The target in these notes is a DUF488 domain-containing protein from Actinomycetota; DUF stands for "domain of unknown function", so the name records a family, not a job.

Target sequence: MTAHHQIFEIVSVGYERRTIEEFVAILNVNRIELLVDVRLNPISRKRGFSKTALARALAEVGIVYRHERSLGNPKENRDPFRLGHQSARDRYVRHLQNGASAAYGSVITLARDGRIALLCYEREHSDCHRSCILEIAQEEFPDLRVLTL

The binder is a 91-residue miniprotein in which a sheet packs with helices. Its starting sequence was: MEEIKEFAKYAEKIIEKENELIFIFKYLDDGEKVTIELIVKEEGDKYKVRVYRNGEEIEDFPIEKEDKEHVKEIIDYFNELALKYKELLSQ

Predicted complex (target, then binder):
Amino acid sequence: MTAHHQIFEIVSVGYERRTIEEFVAILNVNRIELLVDVRLNPISRKRGFSKTALARALAEVGIVYRHERSLGNPKENRDPFRLGHQSARDRYVRHLQNGASAAYGSVITLARDGRIALLCYEREHSDCHRSCILEIAQEEFPDLRVLTL
Amino acid sequence: MEEIKEFAKYAEKIIEKENELIFIFKYLDDGEKVTIELIVKEEGDKYKVRVYRNGEEIEDFPIEKEDKEHVKEIIDYFNELALKYKELLSQ
Repeated sequence: MTAHHQIFEIVSVGYERRTIEEFVAILNVNRIELLVDVRLNPISRKRGFSKTALARALAEVGIVYRHERSLGNPKENRDPFRLGHQSARDRYVRHLQNGASAAYGSVITLARDGRIALLCYEREHSDCHRSCILEIAQEEFPDLRVLTL
Repeated sequence: MEEIKEFAKYAEKIIEKENELIFIFKYLDDGEKVTIELIVKEEGDKYKVRVYRNGEEIEDFPIEKEDKEHVKEIIDYFNELALKYKELLSQ
């Protein structure tokens, strides 16, 4: 059987408790072709994870980098989101449907064309707004698979 | 701090104070005009790095003074955006 992109899948990944070397390695081993950065502000207190440095590290192994700021979660919404507050989730979902719908659509299109991963800080998928993006996507496209790393 | 100033080739302005540098970057982000205020302040063995985007604080964390590459990494991001904007305006 020849490997190709007939499987509709999006990978979910965070860099919490990972070095840049470990992070790039896990993406490479999992054959990620495109990393979509869904951080509001792609600046990090962890070395290697600010946008320019991250994109450069990914390019060394042939992974394309794209930042979608409109898919970001505002700073004040992050802690309530990690605590599981429904209001934080509802605020993000409203944003996804109103201000970020074009970027969301791009993620779906890119996922049909190649093996993509969504990036934010939190190690746990459920602690990050990327889980909202992918839950909404699975509701719209029941054949979409999600792999968490 | 003289090496850090040289990282920001496309900053709109660099303001020097006694123990801190303030970098002003300007660019467009999806049609929105953005002004970044990146503040690098000496505090003992560390730099305290603060970033404001259009007046809103978005980052505040320390960096070890030995880790100038990390400071450069943060500056590179904004410098790249400012360069792209400058190139756009010159068309």

The site on the target was a loop, N41 to S50, running into a helix that supplied K51, T52, A53 and R56, with R69, K75 and E76 alongside. It was strongly basic: R45, K46, R47, K51, R56, R69 and K75 all carry positive charge. Among them sat a few nonpolar residues, notably P42, I43, F49 and A53. A binder therefore had two jobs, answering positive charge and covering small greasy patches. The starting binder met this surface mainly with strand 5 (E56 to F61) and helix 2 (H70 to E80), helped by strand 4. Both the complexes and the verdicts on them came from computer models, not from experiments. Each design below was compared with the parent sequence, meaning the best one so far.

The first design carried E73I/Y77F, both on helix 2. In the parent sequence, E73 lay against the target's R47, G48 and A53, and its side chain hydrogen-bonded to the backbone of G48. Y77 covered P42, I43 and K51. Computed binding went down sharply, and the parent sequence stayed in place. The model gave no interface reliable enough to read new contacts from. Isoleucine can neither carry E73's negative charge nor make its hydrogen bond, which may explain part of the drop, but the two edits were not separated.

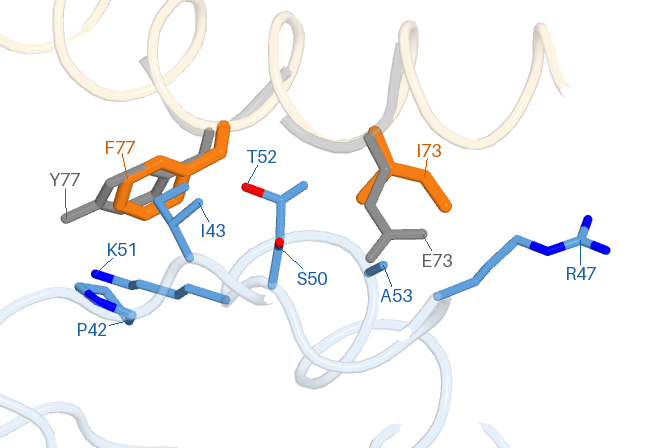
Close-up of E73I and Y77F laid onto the earlier design's pose, old side chains gray and new ones orange, with target residues P42, I43, R47, S50, K51, T52 and A53 in blue. Only one of the repeated predictions is pictured each time, with dashes for its possible hydrogen bonds; a bond that most other predictions lack is treated as absent in the text.

The second design combined E59D/E73R/Y77P. E59, on strand 5, rested on the target's I43; E73 and Y77 had the contacts just described. This design was predicted to bind far more weakly than the parent sequence, which was kept. Again there was no trustworthy pose. Arginine at 73 would put a positive charge near the target's R47, a likely source of repulsion, and proline is a poor fit inside a helix. Either could have done the damage.

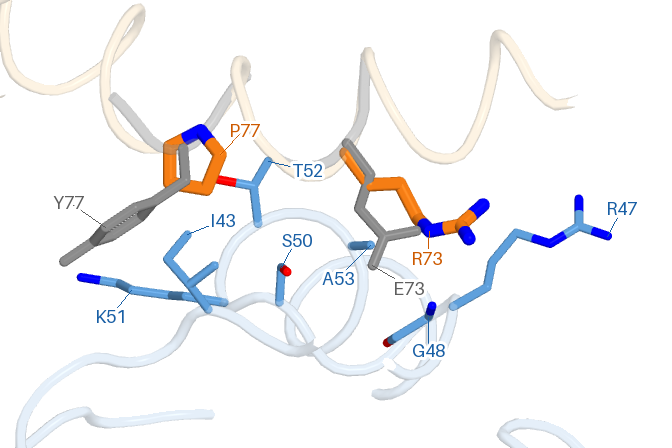
Close-up of E73R and Y77P laid onto the earlier design's pose, with target residues I43, R47, G48, S50, K51, T52 and A53.

Next came K48R/K68A, on strand 4 and at the start of helix 2. Neither lysine had a steady contact with the target. The modelled interaction got stronger, and both edits were carried forward into a new parent sequence. The new residues did not touch the target either, and some contacts elsewhere disappeared: F61 no longer met S44, D67 lost its salt bridge with R47, and H70 lost its hydrogen bond to the backbone of S44. The contacts do not explain this gain.

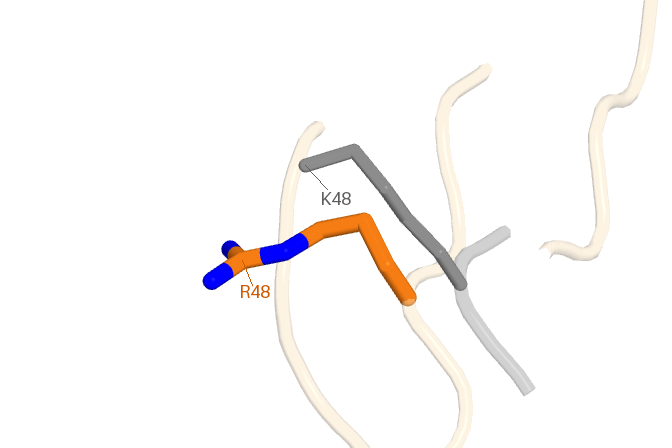
Close-up of K48R, where no target residue is close enough to be drawn.

The following design was E59D/E73Q. In the parent sequence E59 still rested on I43, while E73 touched R47 and A53 and hydrogen-bonded to the backbone of G48. The design was expected to be a much weaker binder, so neither edit was kept. This time the contacts could be read. Q73 kept the hydrogen bond to G48 and the contact with A53 but not the one with R47, while D59 formed a salt bridge with R45. D67 and H70 also regained contacts. The loss of negative charge at 73 is a plausible reason for the drop, though E59D may have contributed.

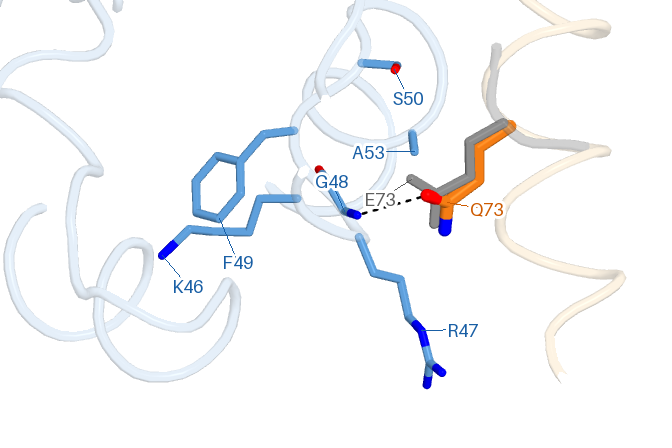
Close-up of E73Q, with target residues K46, R47, G48, F49, S50 and A53.

D29E/E80D changed two acids into their near twins. D29, on strand 2, made a salt bridge with the target's R69; E80, near the end of helix 2, hydrogen-bonded to T52 and lay against it. Computed binding was essentially unchanged, and the parent sequence was retained. E29 kept the salt bridge, D80 kept the hydrogen bond, and E59 gained a salt bridge with the target's R78. Keeping the negative charge at both positions probably accounts for the small effect.

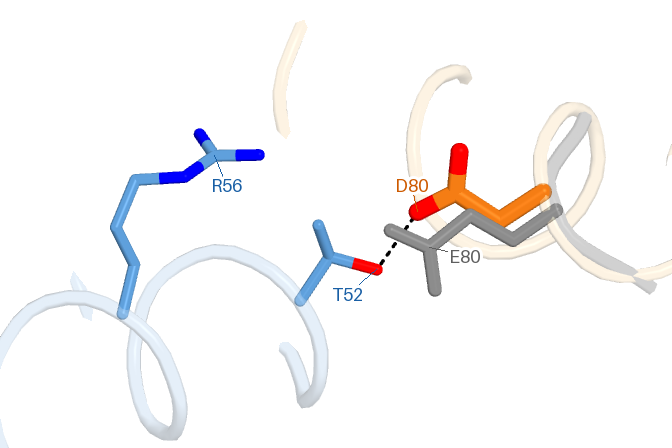
Close-up of E80D, with target residues T52 and R56.

V51Y/E80N came next. V51, on strand 4, packed against I43, and E80 had the same contacts with T52 as before. The design was predicted to bind much worse, and the parent sequence stood. No dependable pose came out of the model. Tyrosine is far bulkier than valine and may not have fitted beside I43, but E80N also removed a negative charge, so the blame cannot be assigned.

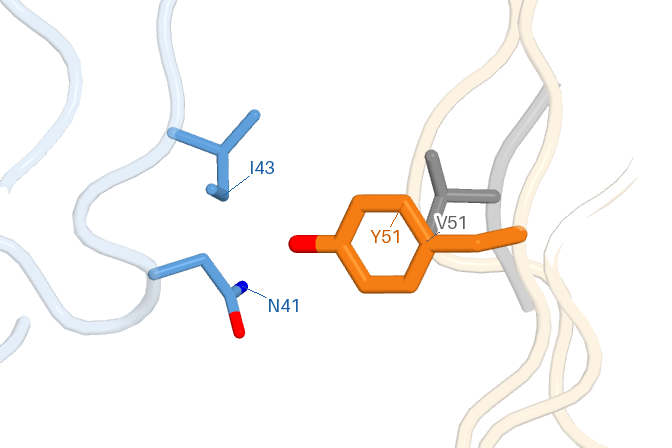
Close-up of V51Y, with target residues N41 and I43.

D29E returned in the design D29E/K84S. D29 held its salt bridge with R69, while K84, on helix 2, had no steady contact with the target. The modelled interaction was about as strong as before, and neither edit was adopted. E29 again bridged to R69 and S84 touched nothing, which fits a conservative swap paired with a change away from the interface.

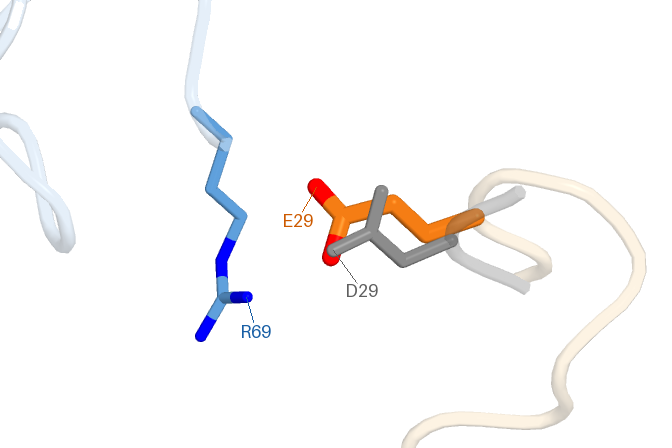
Close-up of D29E, with target residue R69.

I74M/D76A altered two neighbors on helix 2. I74 made only marginal contact with I43, S44 and S50, and D76 lay against T52. Computed binding fell steeply, leaving the parent sequence unchanged. M74 actually sat more firmly on I43 and S44, and A76 still touched T52, so counting contacts would mislead here. Alanine did remove a negative charge from a basic neighborhood, which may have mattered.

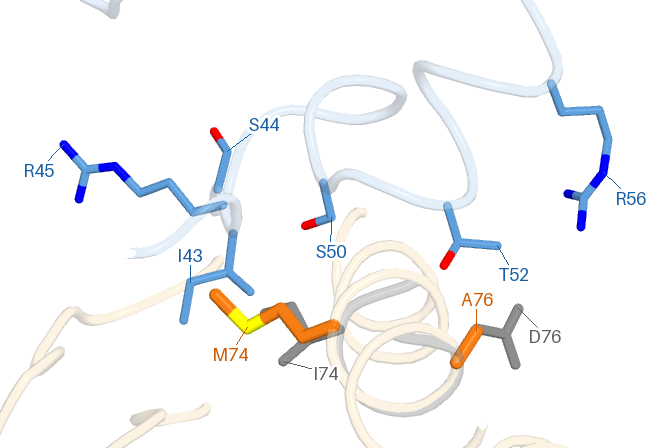
Close-up of I74M and D76A, with target residues I43, S44, R45, S50, T52 and R56.

The next design joined V51E/R53N/I74D. V51 packed on I43; R53, also on strand 4, lay against R69 despite the two like charges; I74 kept its marginal contacts. The design was expected to be a far weaker binder, and nothing was carried over. The model offered no credible interface. Two nonpolar side chains near I43 had become acids, and charge is a poor partner for a greasy side chain. That is a reasonable suspicion, but R53N cannot be judged from this result.

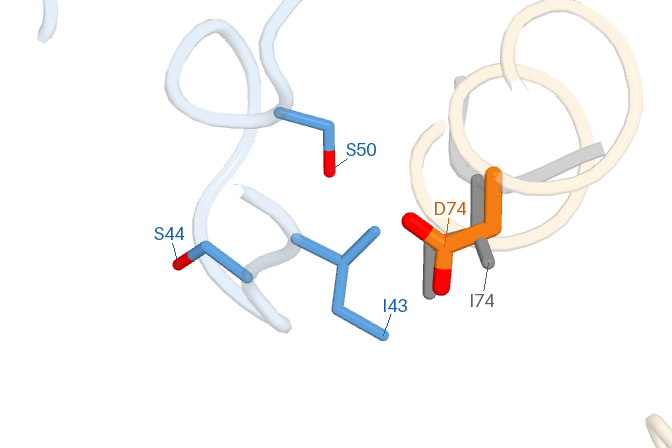
Close-up of I74D laid onto the earlier design's pose, with target residues I43, S44 and S50.

F61D/Y77S replaced two aromatic residues with small polar ones. F61, on strand 5, lay on R45, and Y77 covered P42, I43 and K51. The design was predicted to bind far less tightly, and the parent sequence remained. No pose was solid enough to interpret. Loss of aromatic surface is the likely common theme, even though D61 would have placed a negative charge near R45.

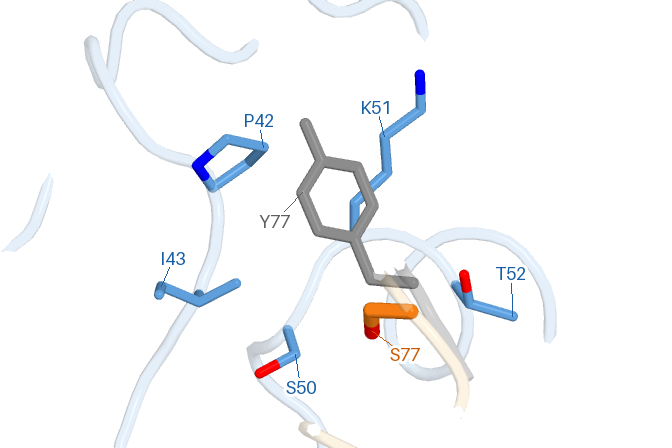
Close-up of Y77S laid onto the earlier design's pose, with target residues P42, I43, S50, K51 and T52.

E59Y/F61V changed two strand 5 positions. E59 rested on I43 and F61 on R45. The modelled interaction became much weaker, and both edits were dropped. The new contacts could not be read with confidence. Valine is smaller than phenylalanine and has no ring, so it would cover less of R45; the part played by E59Y is unknown.

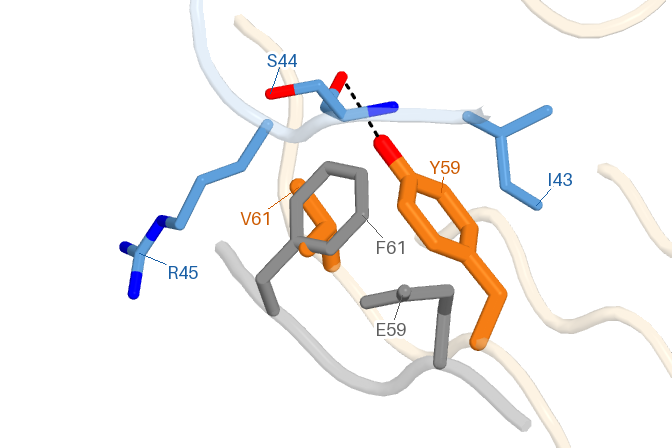
Close-up of E59Y and F61V, with target residues I43, S44 and R45.

D30S/F78L/E80D followed. D30, in a loop, had no steady target contact; F78, on helix 2, packed on I43; E80 hydrogen-bonded to T52 and lay against it. This design was predicted to bind better, and all three edits joined the parent sequence. D80 kept the hydrogen bond, S30 touched nothing, and L78 lost the contact with I43, as did V51. The gain therefore came despite less contact with I43, and the contacts do not say which edit produced it.

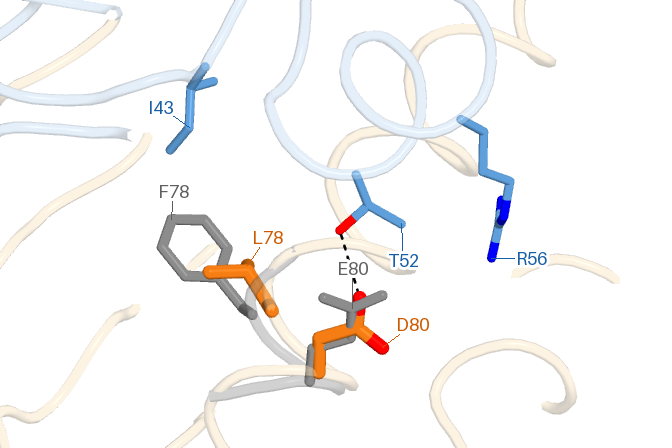
Close-up of E80D and F78L, with target residues I43, T52 and R56.

H70D/D76Q changed two more helix 2 positions. The side chain of H70 hydrogen-bonded to the backbone of R45 and lay on R47; D76 touched T52 and formed a salt bridge with R56. Computed binding went down by a wide margin, so the parent sequence was kept. D70 still touched R47 but lost the hydrogen bond, and Q76 kept T52 while replacing the salt bridge with an uncharged hydrogen bond to R56. Losing these two interactions is a likely cause, in unknown proportions.

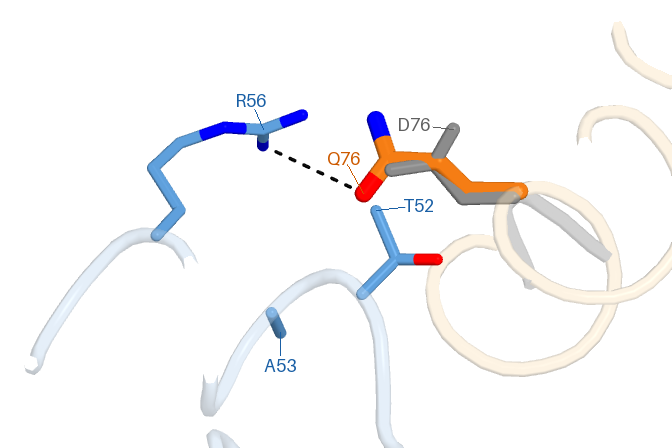
Close-up of D76Q, with target residues T52, A53 and R56.

Y27E/K33L lay on strands 2 and 3, where neither old residue had a steady target contact. The design was expected to be a stronger binder, and both edits were carried forward. The new side chains did not reach the target either, but contacts shifted elsewhere: V51 packed on I43 again, F61 regained S44, and H70 moved its hydrogen bond from the backbone of R45 to that of S44. Together the edits also made the binder more negative, which may suit so basic a site.

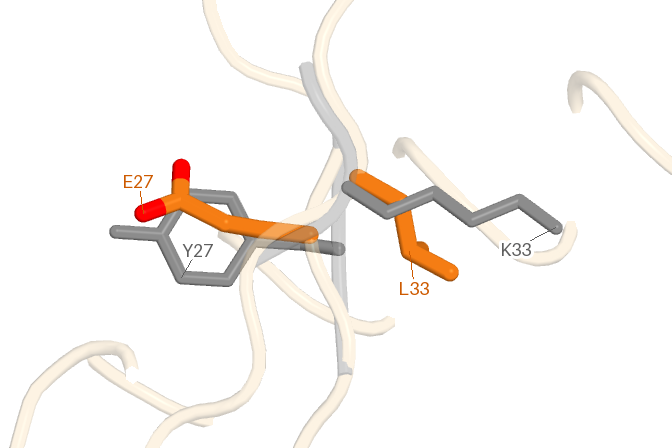
Close-up of Y27E and K33L, where no target residue is close enough to be drawn.

H70T/E73I came next. H70 now hydrogen-bonded to the backbone of S44 and lay on R45, K46 and R47; E73 touched R47 and A53 and hydrogen-bonded to the backbone of G48. The design was predicted to bind much more weakly, and the parent sequence held. The model gave no confident placement. Threonine is smaller than histidine and isoleucine has no charge, so both edits probably gave up useful contact with the basic loop.

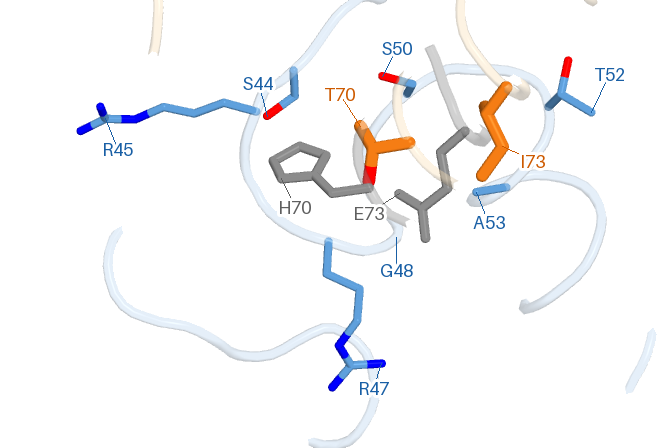
Close-up of E73I and H70T, with target residues S44, R45, R47, G48, S50, T52 and A53.

E57D/I58V/D76W touched strand 5 and helix 2. E57 had a salt bridge with K75 and a hydrogen bond to it from its own backbone; I58 packed on N41; D76 touched T52 and bridged to R56. The modelled interaction got weaker, though less drastically than in many designs above, and the parent sequence was kept. D57 retained the salt bridge but not the backbone hydrogen bond, V58 still met N41, and W76 spread over T52, A53 and R56. Tryptophan's extra contact apparently did not make up for the lost charge, although the other edits may have contributed.

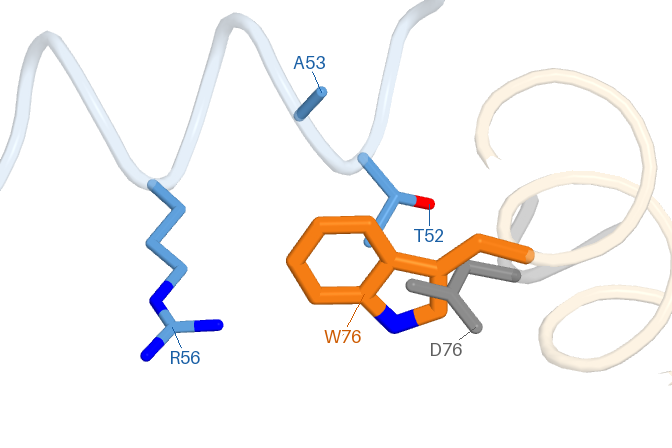
Close-up of D76W, with target residues T52, A53 and R56.

The best design overall was thus the parent sequence left by Y27E/K33L, which also carried K48R, K68A, D30S, F78L and E80D. Its computed binding was far stronger than that of the starting sequence, and its modelled interface was confident.

Final sequence: MEEIKEFAKYAEKIIEKENELIFIFKELDSGELVTIELIVKEEGDKYRVRVYRNGEEIEDFPIEKEDAEHVKEIIDYLNDLALKYKELLSQ

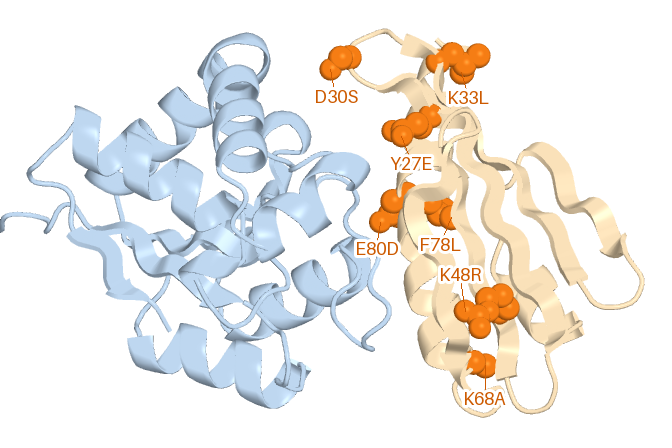
The whole final complex, target pale blue and binder pale orange, with the side chains that differ from the start as orange spheres.

What does this target want from a binder? The predictions favor a helix and a strand that bring acids to the basic residues and keep nonpolar and aromatic surface for the rest. On helix 2, position 73 favored glutamate: isoleucine, arginine and glutamine all came with large losses, always alongside another edit. Position 76 favored aspartate, near T52 and R56; alanine, glutamine and tryptophan all accompanied weaker predictions, even where contacts remained. Position 80 accepted either acid beside T52, while asparagine appeared only in a poor combination.

Position 77 favored tyrosine over P42, I43 and K51, and position 70 favored histidine, whose side chain reached the loop's backbone. On the strands, V51 called for a small nonpolar side chain against I43, F61 for a large aromatic one by S44 and R45, and E59 for glutamate, since even aspartate appeared only in failing company. I74 was best left as isoleucine. All of these lessons rest on combined edits, so they are leanings, not proofs.

The things to avoid are positive charge facing R47, acids against I43, and trading a well-placed acid for mere bulk. Finally, every predicted gain included edits that never touched the target, so positions outside the interface deserve attention too, even when the contacts cannot say why.